Client: The target is a Nudix hydrolase domain-containing protein from Streptomycetaceae: MDEKSVIRAAGCVLWRRSPSDGGPEIALVHRPRYDDWSHPKGKLKRGEEPLRGAVREVLEETGVVCVPGAALPTVRYLAKGRPKEVRYWAAEPAGADGAHGTDEAGTDEDFVPNDEVDRLVWLPPDEARAWLTHDHDRALVDAFLDTLRSRA

The starting minibinder is: MTHREKVEARMRMIQRQIAALAPYIEDDFYLELIDIQYIRAKRNGDSPLAEHAARVYKEFEPIAKRRKAQQ

Consultant: Every structure and binding effect we discuss is a computational prediction, not a measurement.

Client: The binder's Gln17, in helix 1, rests against the target's Val65 and Ala94. Would the design bind better or worse after Q17L?

Consultant: Worse, by prediction. The variant has no reliable pose, so contacts cannot explain why. The starting design remains our template, the best so far.

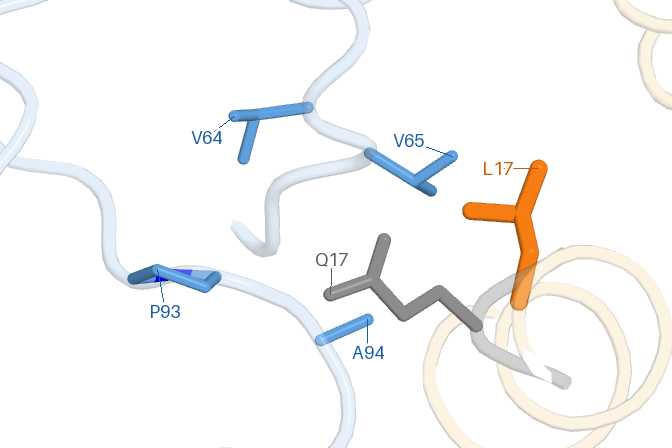
Q17L, laid onto the earlier pose near target Val64, Val65, Pro93 and Ala94, with the old side chain gray, the new orange and target residues blue. In every panel, a dashed line is a polar contact in that particular model; a bond that most other predictions lack is treated as absent in the text.

Client: Leu33, in binder helix 2, touches target Leu59. Could L33Y cost the binder some grip?

Consultant: Yes, the predicted grip loosens greatly. No trustworthy pose emerges, but tyrosine may be too bulky and polar for this hydrophobic spot.

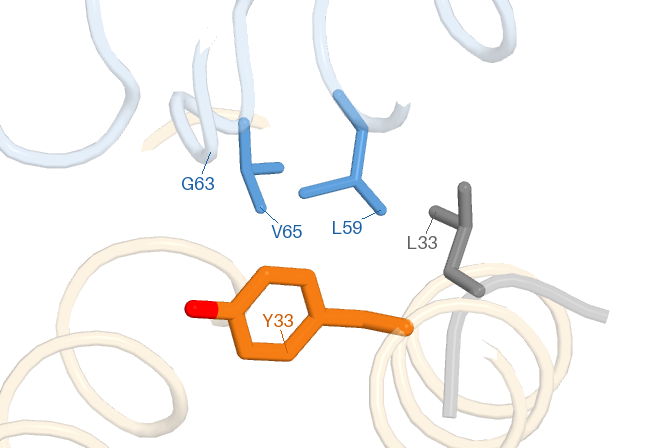
L33Y, laid onto the earlier pose near target Leu59, Gly63 and Val65.

Client: What happens to affinity when L33V puts a smaller residue at that Leu59 contact?

Consultant: Predicted affinity falls, so Leu33 stays. The pose is again uncertain; valine, branched close to the backbone, may suit this stretch of helix poorly.

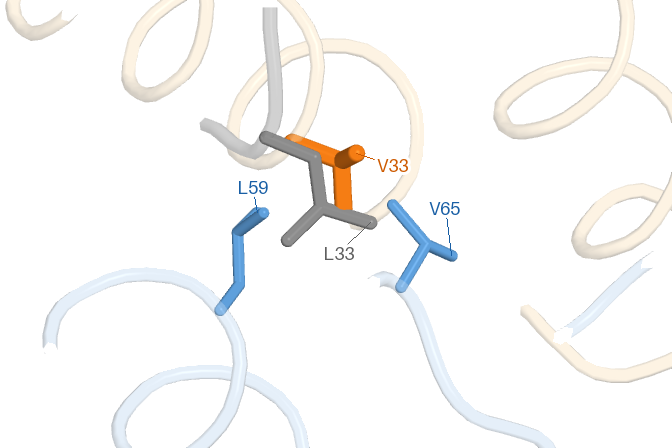
L33V with target Leu59 and Val65.

Client: Ile25, in a binder loop, has no steady target contact. Would the design bind better or worse after I25F?

Consultant: Better, as modelled, and the mutation enters the template. The pose shifts: Phe25 lies against target Leu51, Arg52, Val55 and Pro68, and binder Tyr24 gains contact with Pro68. The larger ring probably reaches a mostly hydrophobic patch that isoleucine misses.

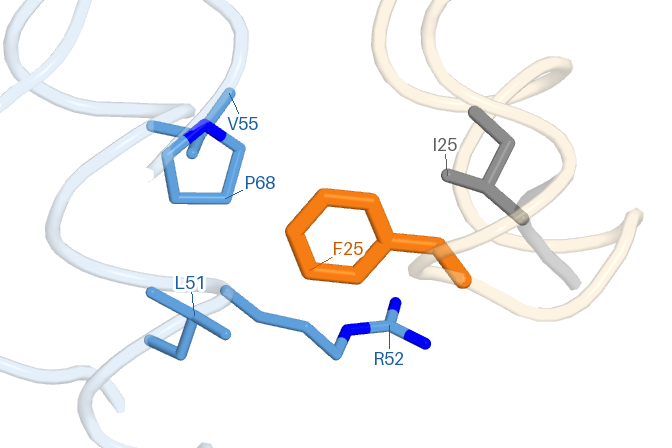
I25F with target Leu51, Arg52, Val55 and Pro68.

Client: Arg40, in binder helix 2, hydrogen-bonds to the backbone of target Glu60 and touches Gly63. Could R40V weaken the hold?

Consultant: Yes, the computed hold weakens, so Arg40 stays. Valine makes no lasting target contact, and its low preference for helices may be what hurts here.

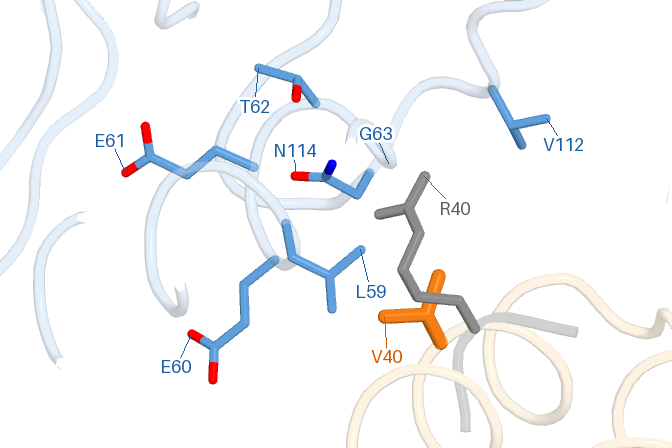
R40V with target Leu59 through Gly63, Val112 and Asn114.

Client: Arg10, in binder helix 1, forms a salt bridge with target Glu109. What does R10N do to affinity?

Consultant: Predicted affinity holds steady, and the template is unchanged. Asn10 has no stable partner on the target, suggesting that the bridge contributes little.

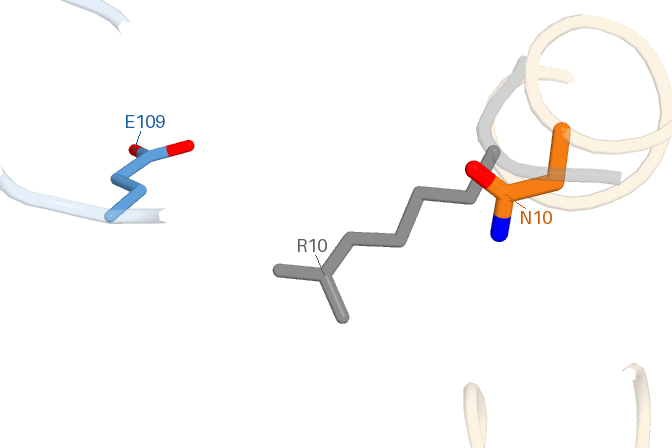
R10N with target Glu109.

Client: Tyr24, at the end of binder helix 1, touches target Val67 and Pro68. Does the design bind better or worse after Y24I?

Consultant: Better, the prediction says, and the mutation is carried forward. Ile24 keeps only the Pro68 contact, while binder Leu33 gains target Val55. Removing the bulky ring may let the neighbouring hydrophobic surfaces settle together.

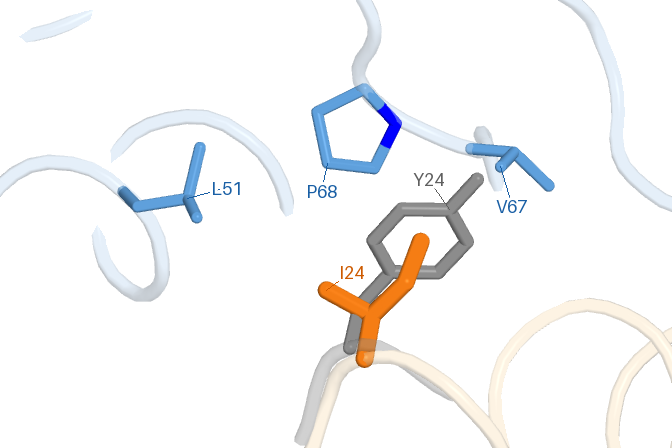
Y24I with target Leu51, Val67 and Pro68.

Client: In this template, binder Arg10 has no steady target contact. Could R10Y cost any grip?

Consultant: No, the modelled grip stays as before, and Arg10 remains. Tyrosine finds no consistent contact either, so this position seems peripheral.

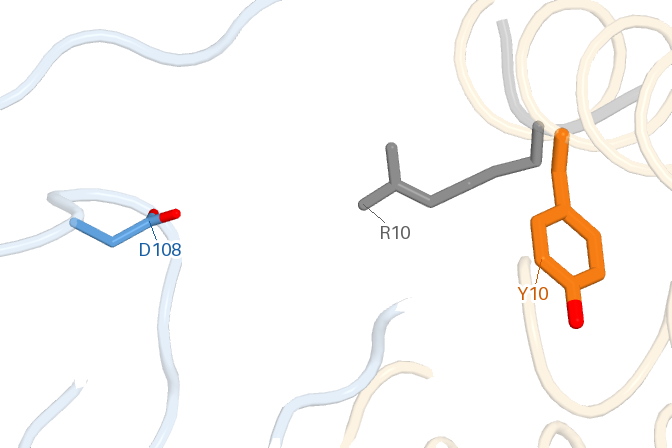
R10Y with target Asp108.

Client: Binder Arg40 now touches target Leu59 and Gly63 and hydrogen-bonds to the Glu60 backbone. What happens to affinity with R40H?

Consultant: It is expected to hold level, leaving the template as it is. His40 simply leans on Glu60, and binder Glu32 loses its salt bridge to target Arg52. Neither lost polar interaction appears decisive.

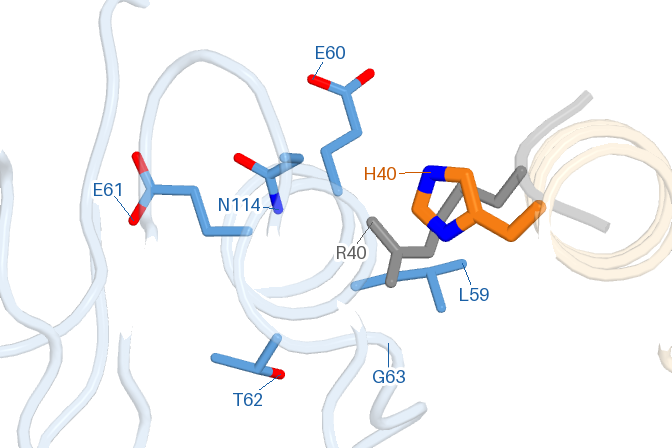
R40H with target Leu59 through Gly63 and Asn114.

Client: Tyr30, in binder helix 2, makes no sustained contact with the target. Would the design bind better or worse after Y30L?

Consultant: Far better, by prediction, and Leu30 joins the template. It has no steady target contact either. Elsewhere, binder Phe29 gains target Arg56, while binder Glu32 loses its bridge to target Arg52 and binder Arg40 leaves target Gly63. These shifts hardly explain so large a gain; leucine may improve the binder's own packing or helix stability.

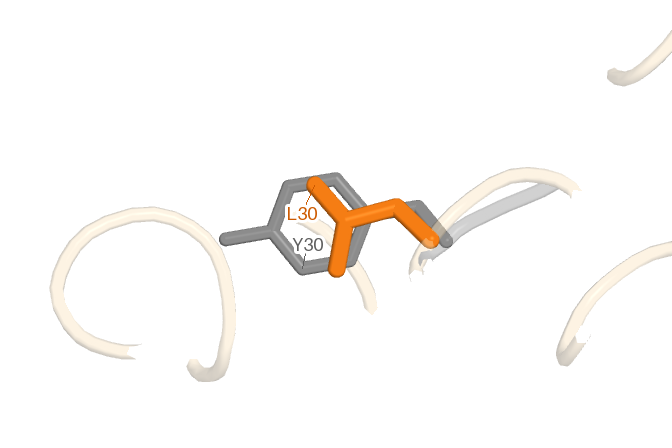
Y30L, with no target residue close enough to draw.

Client: Glu26, in the binder loop, only grazes target Arg52. Could E26D loosen the grip?

Consultant: No, the computed grip is about the same, so Glu26 stays. Asp26 forms a salt bridge with Arg52, but binder Asp28 loses its own, and binder Phe29 loses target Arg56. One acid apparently just takes over from another.

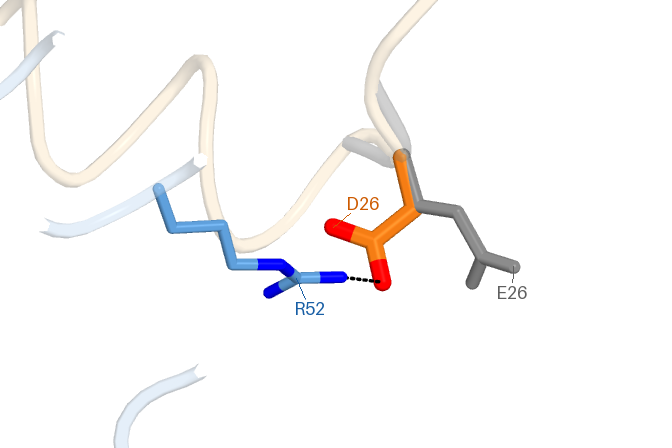
E26D with target Arg52.

Client: Thr2, at the binder's amino terminus, has no regular target contact. How does affinity respond to T2S?

Consultant: Predicted affinity holds steady, and the template keeps threonine. Serine also makes no lasting contact, as seems natural for a conservative swap away from the interface.

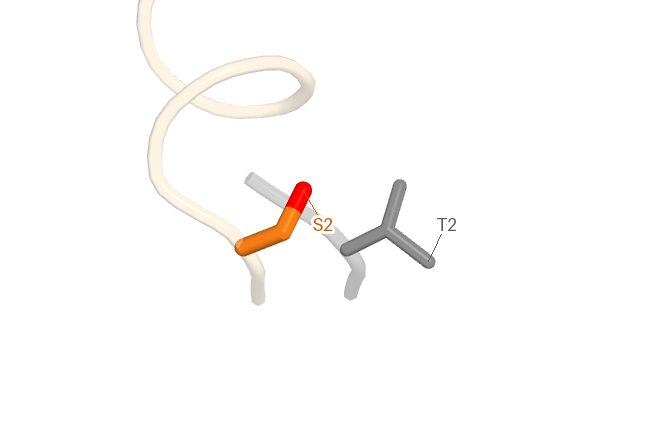
T2S, with the old binder laid onto the new pose and no target residue near enough to draw.

Client: His52, in binder helix 3, also lacks a steady target contact. Would the design bind better or worse after H52A?

Consultant: Better, as computed, and the template takes it. Ala52 does not engage the target, so contacts offer no explanation. Alanine favors helices and may steady the binder's fold.

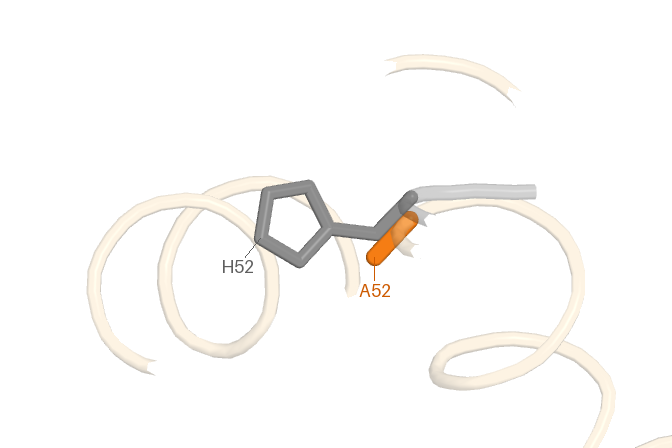
H52A, with no target residue within drawing range.

Client: Phe29, in binder helix 2, lies against target Arg52, Val55 and Arg56. Could F29V cost some grip?

Consultant: No, the predicted grip is much as before, and Phe29 stays. Val29 keeps only Arg52, while binder Glu32 regains its salt bridge to that residue, perhaps offsetting the lost packing.

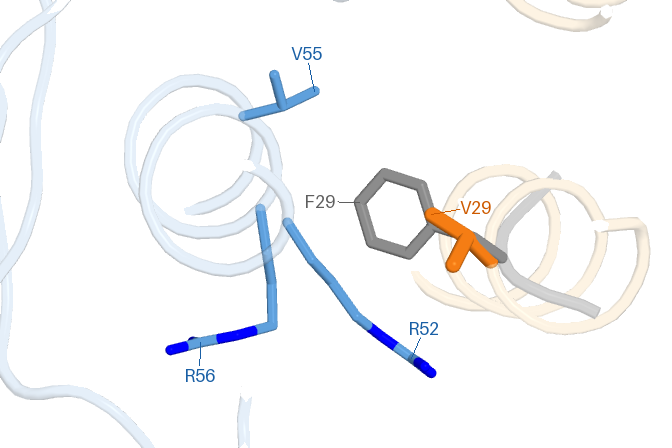
F29V with target Arg52, Val55 and Arg56.

Client: Binder Ile24 touches target Pro68. What happens to affinity when I24Q is introduced?

Consultant: Modelled affinity holds level, so Ile24 remains. Glutamine still touches Pro68 and adds a hydrogen bond to its backbone, while binder Phe29 loses target Arg56. This site seems to accept polar and hydrophobic side chains smaller than tyrosine.

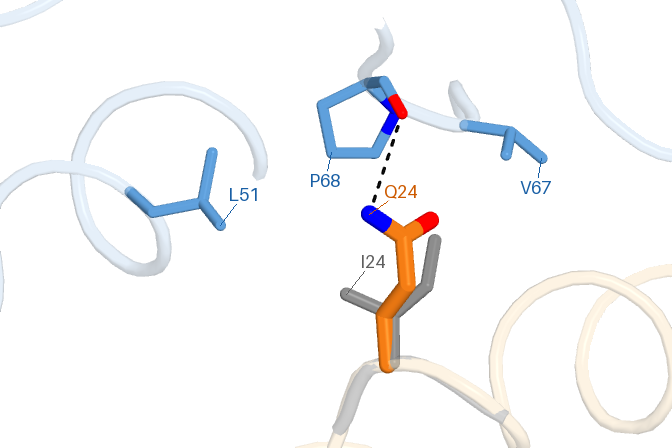
I24Q with target Leu51, Val67 and Pro68.

Client: Binder Arg40 now rests on target Leu59 and Glu60 and hydrogen-bonds to the backbone of both. Would the design bind better or worse after R40E?

Consultant: Neither, predicted binding is similar, and the template stands. Glu40 has no steady target contact, which suggests that arginine's bonds are dispensable and that valine's trouble in the earlier trial lies in its shape.

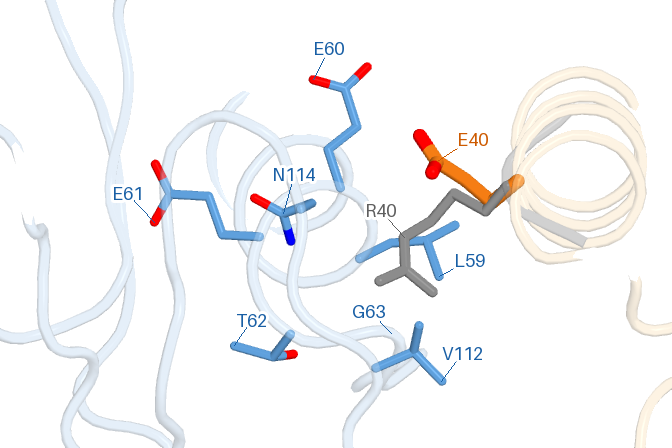
R40E with target Leu59 through Gly63, Val112 and Asn114.

Client: Binder Leu33 sits against target Val55 and Leu59. Could L33A weaken the hold?

Consultant: No, the computed hold is about equal, and Leu33 is retained. Ala33 only brushes Leu59; binder Glu32 regains its bridge to target Arg52, and binder Arg40 loses its bond to the Leu59 backbone. Helix-friendly alanine may fit where valine and tyrosine do not, although those trials use an earlier template.

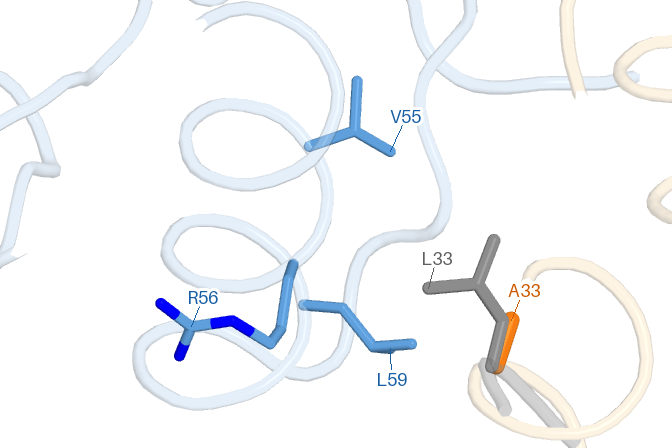
L33A with target Val55, Arg56 and Leu59.

Client: What happens to affinity when R40Y replaces the binder arginine bonded to target Leu59 and Glu60?

Consultant: It holds steady in the prediction, so Arg40 stays. Tyr40 touches target Glu60, Thr62, Gly63 and Val112, hydrogen-bonding to the backbones of Thr62 and Val112. Binder Arg10 gains salt bridges to target Glu109 and Asp110, and binder Met13 meets target Ala105. The added contacts bring no clear benefit, perhaps because exposed polar groups must give up water to form them.

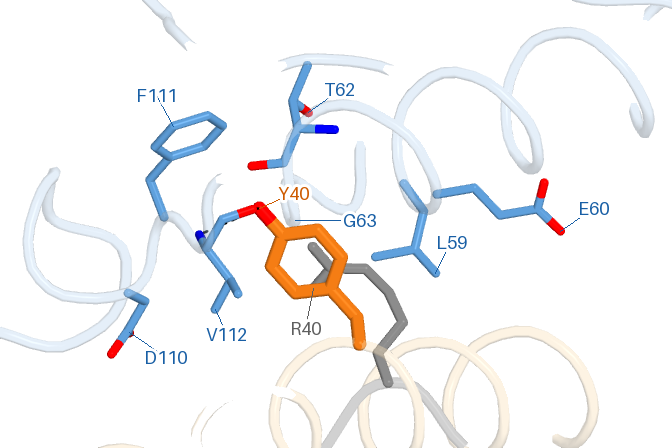
R40Y with target Leu59, Glu60, Thr62, Gly63 and Asp110 through Val112.

Client: Which design comes out best overall?

Consultant: The one carrying Y24I+I25F+Y30L+H52A, predicted to bind far better than the start, with a confidently modelled interface: MTHREKVEARMRMIQRQIAALAPIFEDDFLLELIDIQYIRAKRNGDSPLAEAAARVYKEFEPIAKRRKAQQ

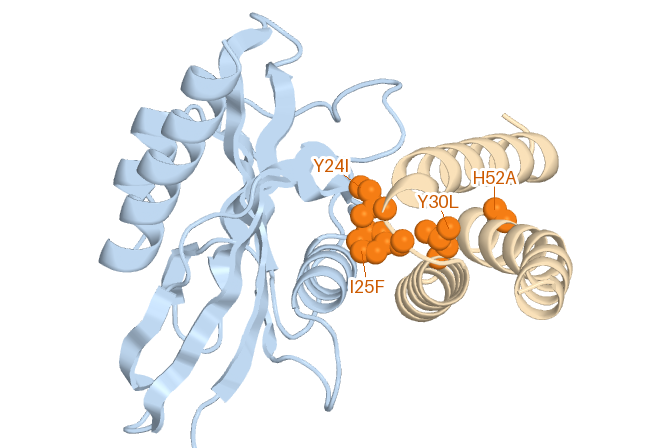
The final complex, with the target pale blue, the binder pale orange and side chains differing from the start as orange spheres.

Client: What does this target want from a binder?

Consultant: The predictions favor hydrophobic cover for the target helix bearing Leu51, Val55 and Leu59, and for the adjoining Val65 to Pro68 stretch. An aromatic ring at binder position 25 spans both, supported by binder Leu21, Ile24, Phe29, Leu33, Ile36 and Gln37. Around them, binder Gln17 meets target Val65 and Ala94, binder Asp28 pairs with target Arg52, and binder Asn44 touches target Val112.

Within the binder, the predictions also favor isoleucine or glutamine at 24 and, off the interface, leucine at 30 and alanine at 52. Positions 10 and 40 tolerate varied side chains, and extra polar contacts bring little. The choices to avoid, as modelled, are leucine at 17, valine at 33 or 40, and above all tyrosine at 33.